An arginine on an exposed strand marks this site, offering a binder both backbone to pair with and a long, charged side chain. It belongs to the target, an organic solvent tolerance-like N-terminal domain-containing protein from Chryseobacterium. Every structure and binding outcome here is computed rather than measured.

Target sequence: MKKFLQITAVAVLLCTSQTAFSQEKNPASKKNIFNISGKSSSRNLNEKTIVYHDEVSFTSENITFDHADKVVMYENLGTLKIYNCKNLKIINVKTLEKPAKKENDYITYNYKENTLVL

Starting 72-residue minibinder: SPPIPFDLMALLAADTPREMARVFRKIARERGLKLKVSFLYEDKQKGIKGYRFELFDKNGRLRNRMRLNEPN

Co-folded model of the target and the binder:
Amino acid sequence: MKKFLQITAVAVLLCTSQTAFSQEKNPASKKNIFNISGKSSSRNLNEKTIVYHDEVSFTSENITFDHADKVVMYENLGTLKIYNCKNLKIINVKTLEKPAKKENDYITYNYKENTLVL
Amino acid sequence: SPPIPFDLMALLAADTPREMARVFRKIARERGLKLKVSFLYEDKQKGIKGYRFELFDKNGRLRNRMRLNEPN
């Protein structure tokens, strides 16, 4: 039984399709500019958490608040737990939940999903 | 003086103490602040190490402090 090296001819099928969408919805507004401030903070690279203390403020296109006592951020989930903030402005959120019975002493904002739970 | 705002996405993109130092160094330059970086030791037996980043204004007033806990 003999085996030969075989060079197979390759048929190149050039298929170009261009679909030009004349409008992407607000590509410039897809900048996710989120500013957070606090006088002191602690980041744990192992737990993937950041805790902000002392007059914490947050600014985004979707919500803003200031003078929070503490904000705990879970980096993997994209969750902010916001303790006792003031001047909460809800500008544009995808989901707003207001539980009938408040079980926690914080509100929750998810900046990856744009979800606010009061 | 109000606390210094940080670009959250730039902060989250920093995964190492060196990258965190670059974030703080950029803010210090942009805002005319002085950056101090310190090593922190909690317990020799635990082996936990950390960094402290502090931003001071030209009058020596502390404007921001962050503790960074590095994995063992």
């Amino acid at each position: 039984m003999k085996k030969f090296l075989q060079i197979t001819a390759v048929a190149v099928l050039l298929c170009t399709s261009q679909t030009a969408f004349s409008q992407e919805k607000n590509p410039a507004s897809k900048k996710n500019i989120f500013n957070i401030s606090g006088k002191s903070s602690s980041r744990n690279l192992n737990e993937k958490t950041i805790v902000y203390h002392d007059e914490v403020s947050f600014t985004s296109e979707n919500i803003t608040f200031d003078h929070a006592d503490k904000v705990v951020m879970y980096e993997n989930l994209g969750t902010l737990k916001i303790y006792n903030c003031k001047n909460l402005k809800i500008i544009n959120v995808k989901t707003l939940e207001k539980p009938a019975k408040k079980e926690n002493d914080y509100i929750t904002y998810n900046y990856k999903e744009n979800t606010l739970v009061l | 003086s109000p606390p210094i705002p940080f670009d959250l996405m730039a902060l989250l993109a920093a995964d190492t103490p060196r990258e965190m130092a670059r974030v703080f160094r950029k803010i210090a330059r942009e805002r005319g602040l002085k950056l101090k970086v310190s090593f922190l030791y909690e317990d020799k037996q635990k082996g936990i190490k950390g960094y402290r980043f502090e931003l001071f204004d030209k009058n020596g007033r502390l404007r921001n402090r962050m503790r960074l806990n590095e994995p063992n």

That arginine is Arg43. The binder's third strand pairs with the target from Lys39 to Arg43, while its first helix lies against the target's Phe34, Met73 and Tyr111. Each mutant alters the current lead, the best binder so far.

## Positions 65 and 66

There is reason to expect that tryptophan in place of Arg65, with tyrosine in place of Met66, makes binding much weaker. In the lead, Arg65 pairs its backbone with the target's Lys39 and Ser41, and Met66 rests against Ser41. The mutant has no reliable pose, perhaps because bulky rings crowd the paired strands.

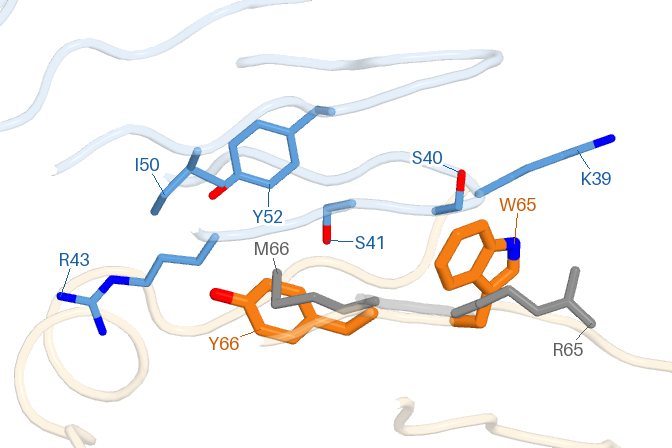
Trp65 and Tyr66 near the target's Lys39, Ser41 and Arg43, with old side chains gray, new ones orange and target residues blue. Throughout, dashed lines are the polar contacts of just the one model drawn; the description keeps to bonds found in a majority of the models.

## Positions 1 and 4

Asparagine in place of Ser1 and leucine in place of Ile4: predicted binding falls. Neither residue at position 1 holds a contact, and both at position 4 only graze the target's Ile36 and Ser37. The binder's Leu12 loses its backbone hydrogen bond to Arg43, with no evident local cause.

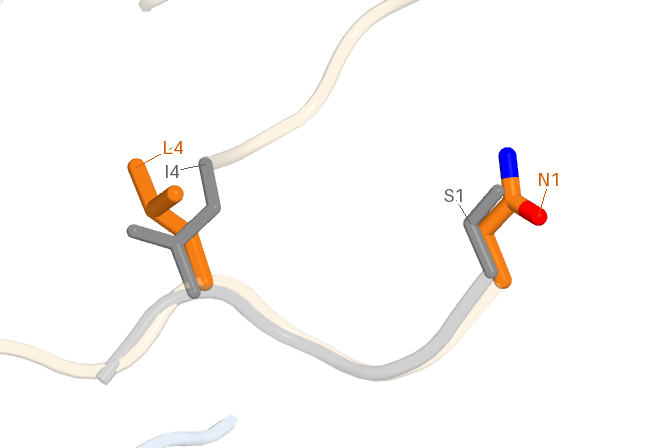
Asn1 and Leu4, with no target residue close enough to draw.

## Position 63

The mutant with tryptophan in place of Arg63 is predicted to lose much of its affinity. Arg63 only brushes the target's Lys39, yet no dependable pose remains. So faint a contact does not explain the loss.

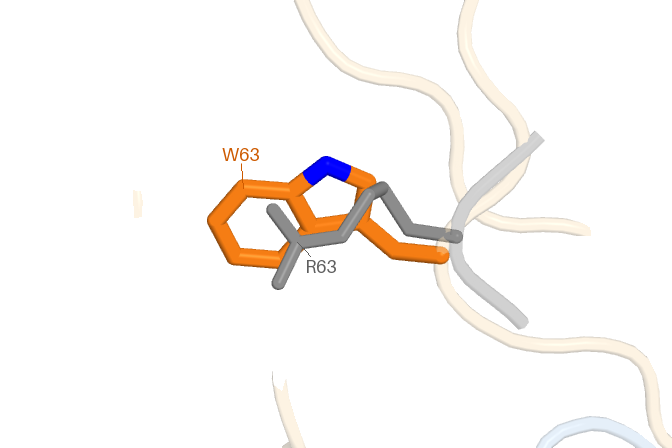
Trp63 replacing arginine, with no target residue in range.

## Positions 17 and 69

Introduced together, alanine in place of Pro17 and isoleucine in place of Asn69 are a predicted improvement. Ala17 gives up proline's faint touch on the target's Leu45. Ile69 keeps the backbone bond to Arg43, adds one to Leu45 and packs against Asn44. The binder's Glu70 also reaches Leu45, while Leu12 leaves Met73.

Isoleucine favors strand geometry and may extend the pairing, though neither mutation is tested alone. Both carry forward in the new lead.

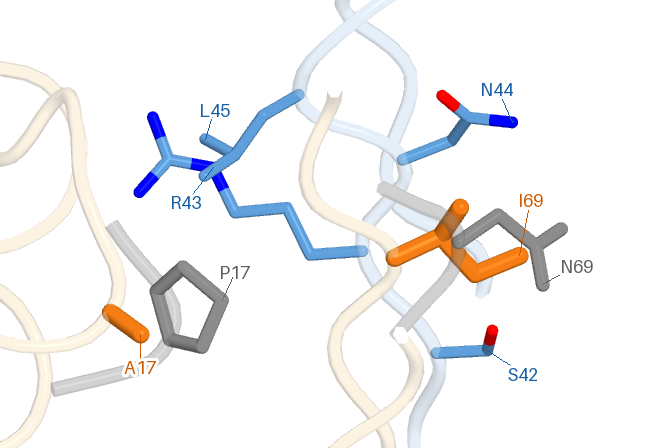
The Ala17 and Ile69 mutant, with the target's Ser42 through Leu45.

## Positions 11 and 66

Given arginine in place of Leu11 and tyrosine in place of Met66, the model expects greatly diminished binding. Leu11 bonds through its backbone to the target's Arg43, and Met66 lies against Ser41, but the mutant cannot be placed with confidence. A positive charge near Arg43 could be responsible, as could Tyr66, which also appears in the first mutant.

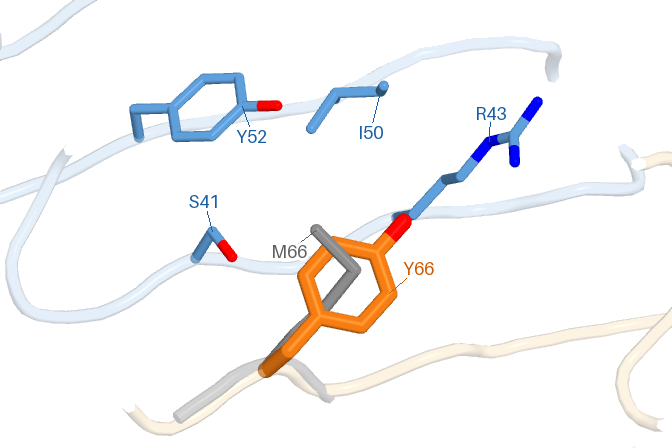
Tyr66 laid onto the earlier pose, near the target's Ser41, Arg43, Ile50 and Tyr52.

## Position 8

Lysine in place of Leu8 is expected to make binding weaker. Leucine packs against the target's Phe34, Ile36 and Met73 and pairs with the Phe34 backbone. Lysine bonds to the Ile36 backbone instead and loses Met73, while the binder's third strand sheds its bonds to Gly38 and Lys39. This greasy patch probably suits a charged tip poorly.

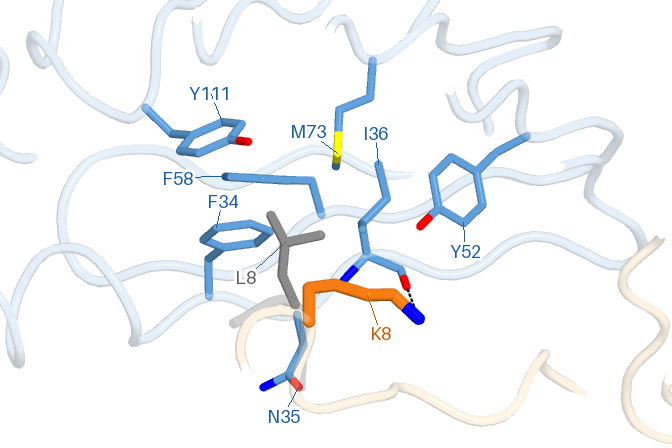
Lys8 among the target's Phe34, Ile36, Met73 and Tyr111.

## Position 64

Lysine in place of Asn64: computed binding goes down. Asparagine hydrogen-bonds to the backbone of the target's Gly38, whereas lysine finds no stable partner. The binder's Arg65 gains a bond to Ser41, apparently without compensating. A long, flexible side chain may fit this spot badly.

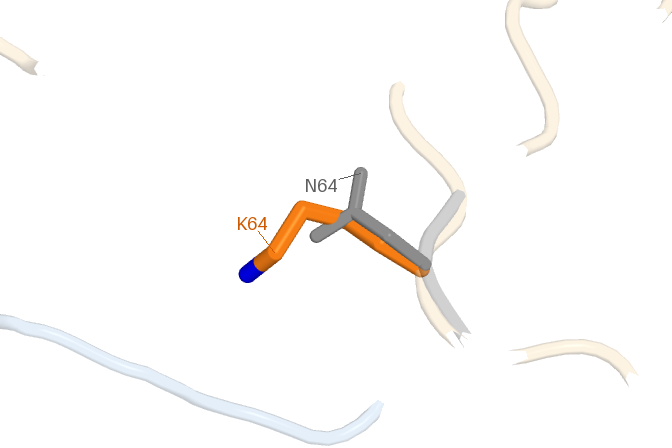
Lys64, with the old binder laid onto the new pose and no target residue near enough to draw.

## Positions 8 and 12

The mutant with valine in place of Leu8 and glycine in place of Leu12 is predicted to lose a great deal of affinity. Val8 retains the target's Phe34 and Met73 as packing partners, but loses Ile36 and the backbone pairing. Gly12 gives up leucine's packing on Glu75 and Tyr111 and its bond to Arg43. The binder's Ala14 also releases Arg43, and bonds to Gly38 and Lys39 go. Smaller side chains likely leave gaps, and glycine may loosen the helix.

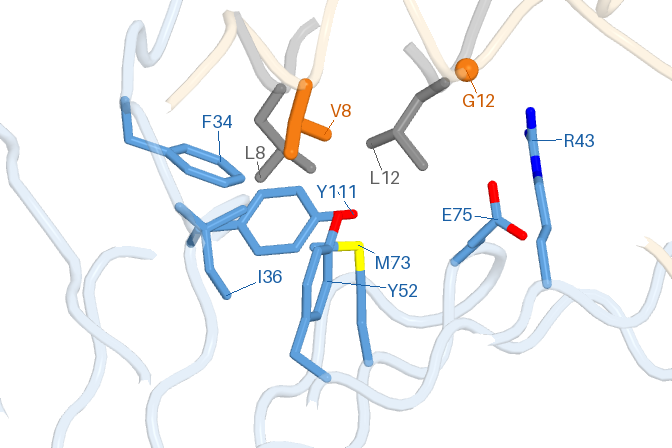
Val8 and Gly12 facing the target's Phe34, Arg43, Met73, Glu75 and Tyr111.

## Position 4

Introduced alone, alanine in place of Ile4 is a large predicted setback. Isoleucine only skims the target's Ile36 and Ser37, and alanine holds no contact. Yet the pose shifts, parting the binder's Leu8 from Met73 and Asn64 from Gly38. Ile4 may brace the binder's own loop.

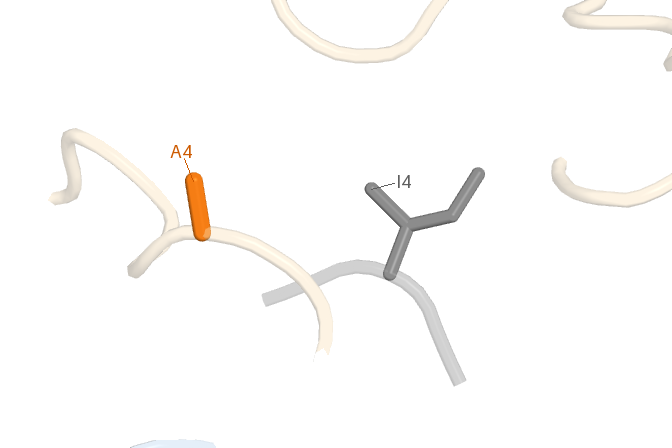
Ala4, with the old binder laid onto the new pose and no target residue within drawing range.

## Position 12, tyrosine

Given tyrosine in place of Leu12, the model expects sharply diminished binding. The backbone bond to the target's Arg43 survives, but packing moves from Glu75 and Tyr111 to Ile50 and Met73. The binder shifts, losing Leu8's contact with Met73 and the bonds to Gly38 and Lys39.

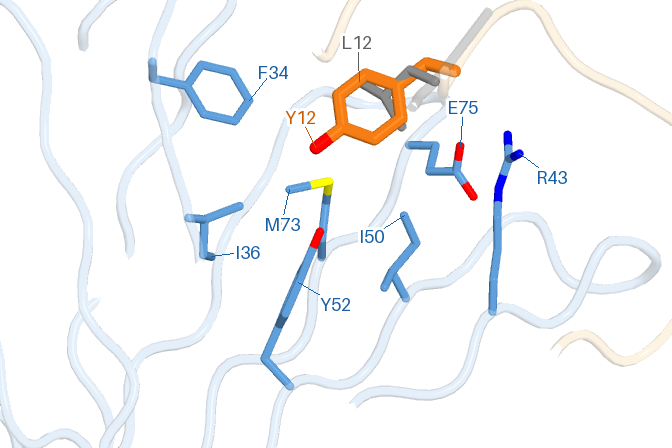
Tyr12 near the target's Arg43, Ile50, Met73 and Glu75.

## Position 12, phenylalanine

There is reason to expect that phenylalanine in place of Leu12 leaves binding about the same. It keeps the target's Arg43 and Glu75 and trades Tyr111 for Met73. The pose shifts, with the same losses elsewhere as for tyrosine, but the binder's Phe6 and Leu8 gain backbone bonds to the target's Asn32. These may compensate, or tyrosine's hydroxyl may be costly to bury. The lead keeps leucine.

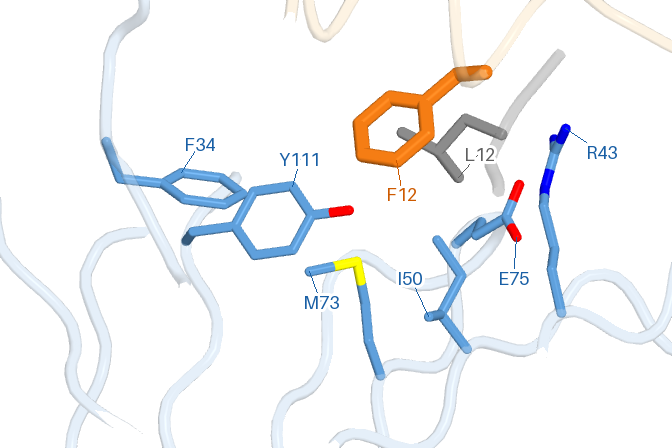
Phe12 near the target's Arg43, Met73, Glu75 and Tyr111.

## Positions 4 and 6

Leucine in place of both Ile4 and Phe6: predicted binding stays level. Position 4 still grazes the target, and position 6 keeps its backbone pairing with Ile36, which needs no ring. The binder's Arg65 gains a bond to Ser41, while Asp15 loses its salt bridge to Lys48 and Asn64 its bond to Gly38. Neither mutation is kept.

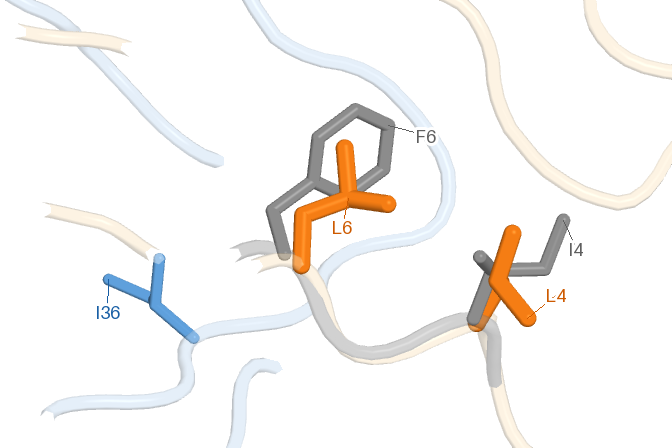
Leu4 and Leu6 with the target's Ile36.

## Positions 6 and 37

The mutant with leucine in place of Phe6 and isoleucine in place of Val37 is predicted to keep roughly the lead's affinity. Leu6 again pairs with the target's Ile36, and binder position 37 stays off the interface. New contacts with the target's Ser41 and Tyr52 accompany loss of the Gly38 bond, so that bond alone seems dispensable. The lead stands.

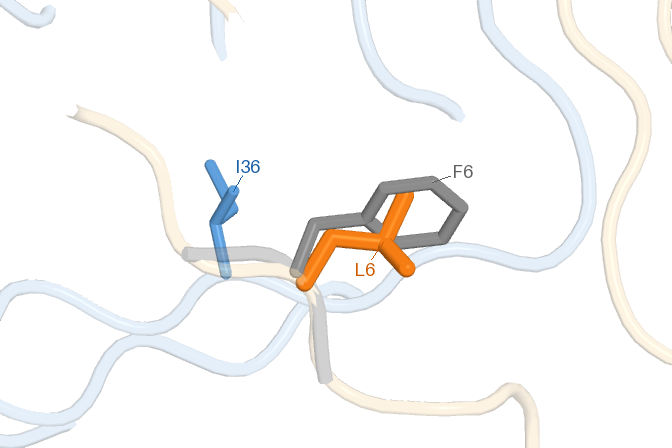
Leu6 beside the target's Ile36.

## Positions 15 and 69

Introduced together, asparagine in place of Asp15 and tyrosine in place of Ile69 are a neutral change for modelled binding, and are not adopted. The salt bridge to the target's Lys48 fades to a light touch, suggesting it is not essential. Tyrosine, also comfortable in strands, reproduces isoleucine's backbone bonds to Arg43 and Leu45 and its packing on Asn44.

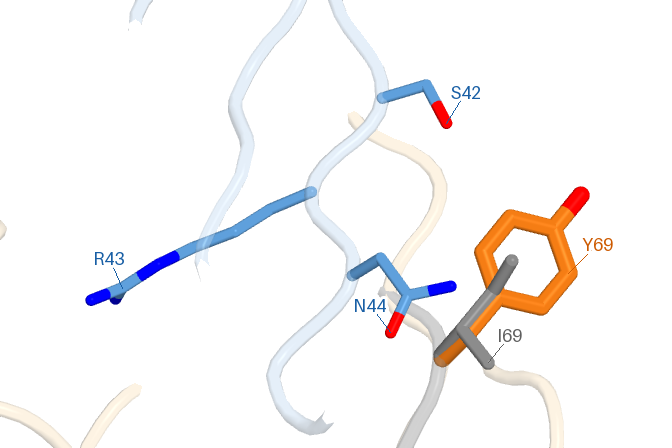
Tyr69 alongside the target's Ser42, Arg43 and Asn44.

## Positions 65 and 68

Given tyrosine in place of Arg65 and asparagine in place of Leu68, the model expects far weaker binding. Arg65 pairs with the target's strand and Leu68 covers its Arg43 and Leu45, but the mutant yields no trustworthy pose. Either another ring at 65 or the loss of greasy cover at 68 could be the cause.

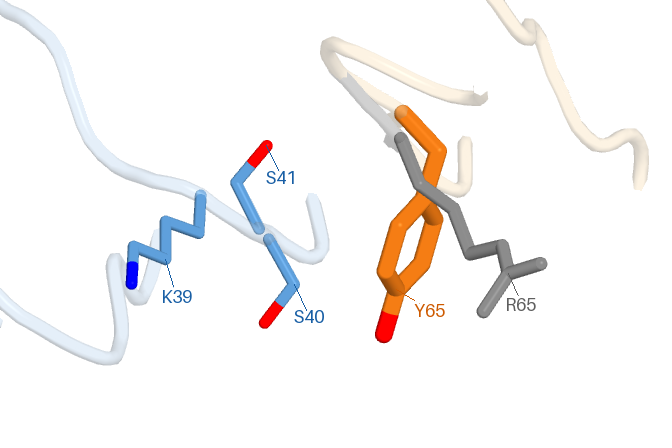
Tyr65 laid onto the earlier pose, beside the target's Lys39, Ser40 and Ser41.

## Positions 9 and 12

Leucine in place of Met9, with lysine in place of Leu12, is expected to weaken binding greatly. Leu9 packs on the target's Asn32, which methionine only brushes. Lys12 loses leucine's contacts with Arg43, Glu75 and Tyr111 and approaches the target's Lys112. Repulsion and lost packing are plausible causes, though the mutations are not separated.

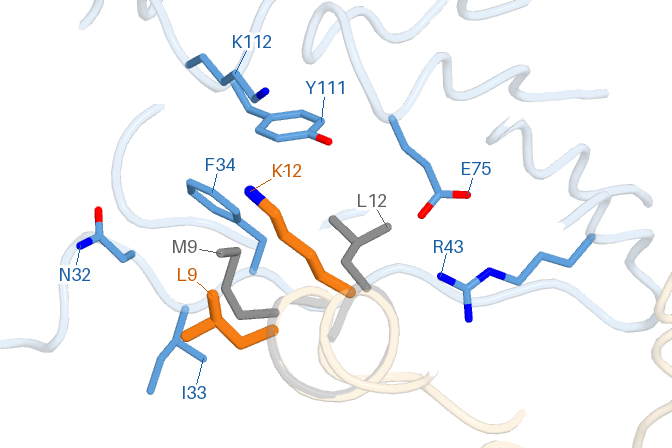
Leu9 and Lys12 near the target's Asn32, Glu75, Tyr111 and Lys112.

## Positions 6 and 11

Glutamine in place of Phe6 and isoleucine in place of Leu11: predicted binding rises. Gln6 preserves the backbone pairing with the target's Ile36. Ile11 keeps the backbone bond to Arg43 and now packs against it too, while the binder's Met20 leaves Arg43 and the Lys48 salt bridge disappears. A better fit around the arginine may help, but neither mutation can take sole credit. Both join the lead.

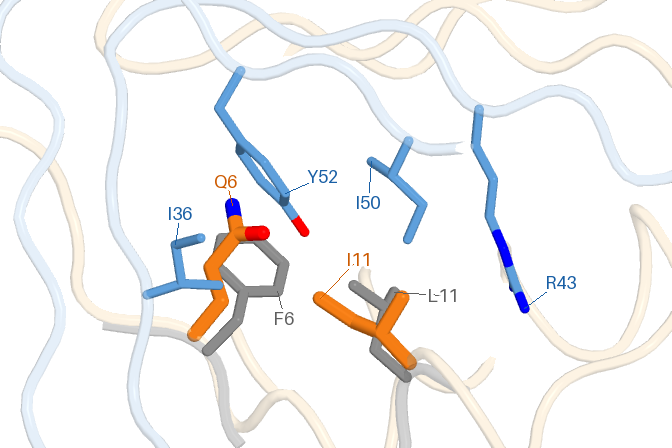
Gln6 and Ile11 with the target's Ile36, Arg43, Ile50 and Tyr52.

## Position 64 revisited

The mutant with histidine in place of Asn64 is predicted to gain affinity. Histidine keeps the bond to the target's Gly38, adds one to Ser41 and packs against Lys39, Ser40 and Tyr52. The binder's Gln6 now hydrogen-bonds to and rests on Tyr52, and Met66 packs on Arg43 as Ile11 stops doing so. A compact polar ring seems to offer both the bonding of asparagine and a surface for packing, neither of which lysine achieves here. His64 is kept.

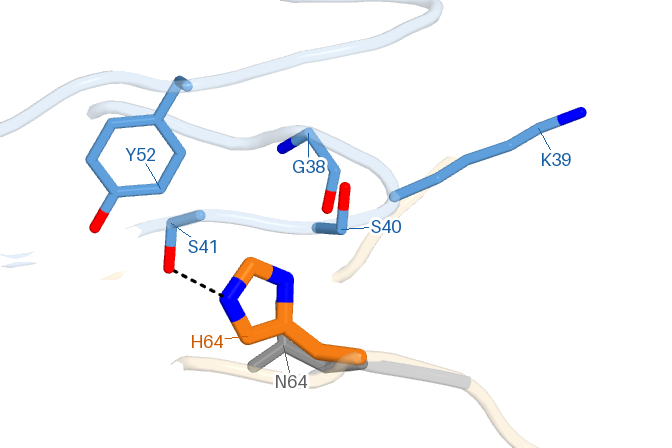
His64 with the target's Gly38, Lys39, Ser40, Ser41 and Tyr52.

## What the predictions favor

The best design carries Gln6, Ile11, Ala17, His64 and Ile69. It has a confidently modelled interface and is predicted to bind far better than the start.

Final sequence: SPPIPQDLMAILAADTAREMARVFRKIARERGLKLKVSFLYEDKQKGIKGYRFELFDKNGRLRHRMRLIEPN

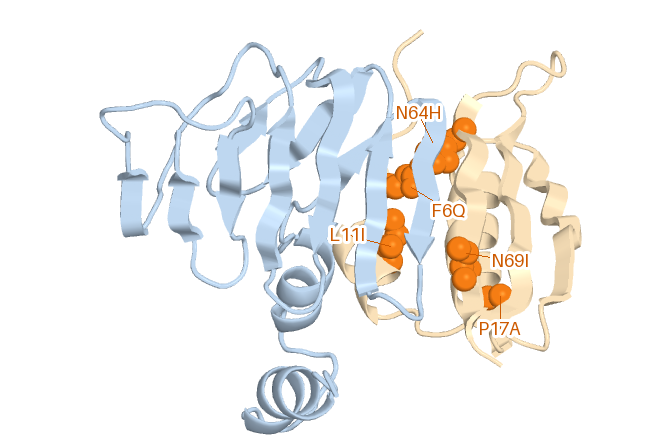
The final complex, with the target pale blue, the binder pale orange and side chains that differ from the start as orange spheres.

The predictions favor backbone pairing from binder positions 65, 67 and 69 along the target's Lys39 to Leu45, with a strand-friendly residue such as isoleucine or tyrosine at 69. The target's Arg43 is the hub, bonded by the binder's backbone, including positions 11 and 14, and covered by Met20, Met66 and Leu68. Histidine suits position 64, sharing the target's Tyr52 with Gln6.

On the helix, they favor leucine at 8, against the target's Phe34, Ile36 and Met73, and leucine or phenylalanine at 12. They argue against lysine at 8 or 64, tyrosine at 12, alanine at 4 and tryptophan at 63. On evidence from double mutants only, they also discourage rings at 65 and 66, asparagine at 68, positive charge at 11 or 12, and shrinking the helix's leucines.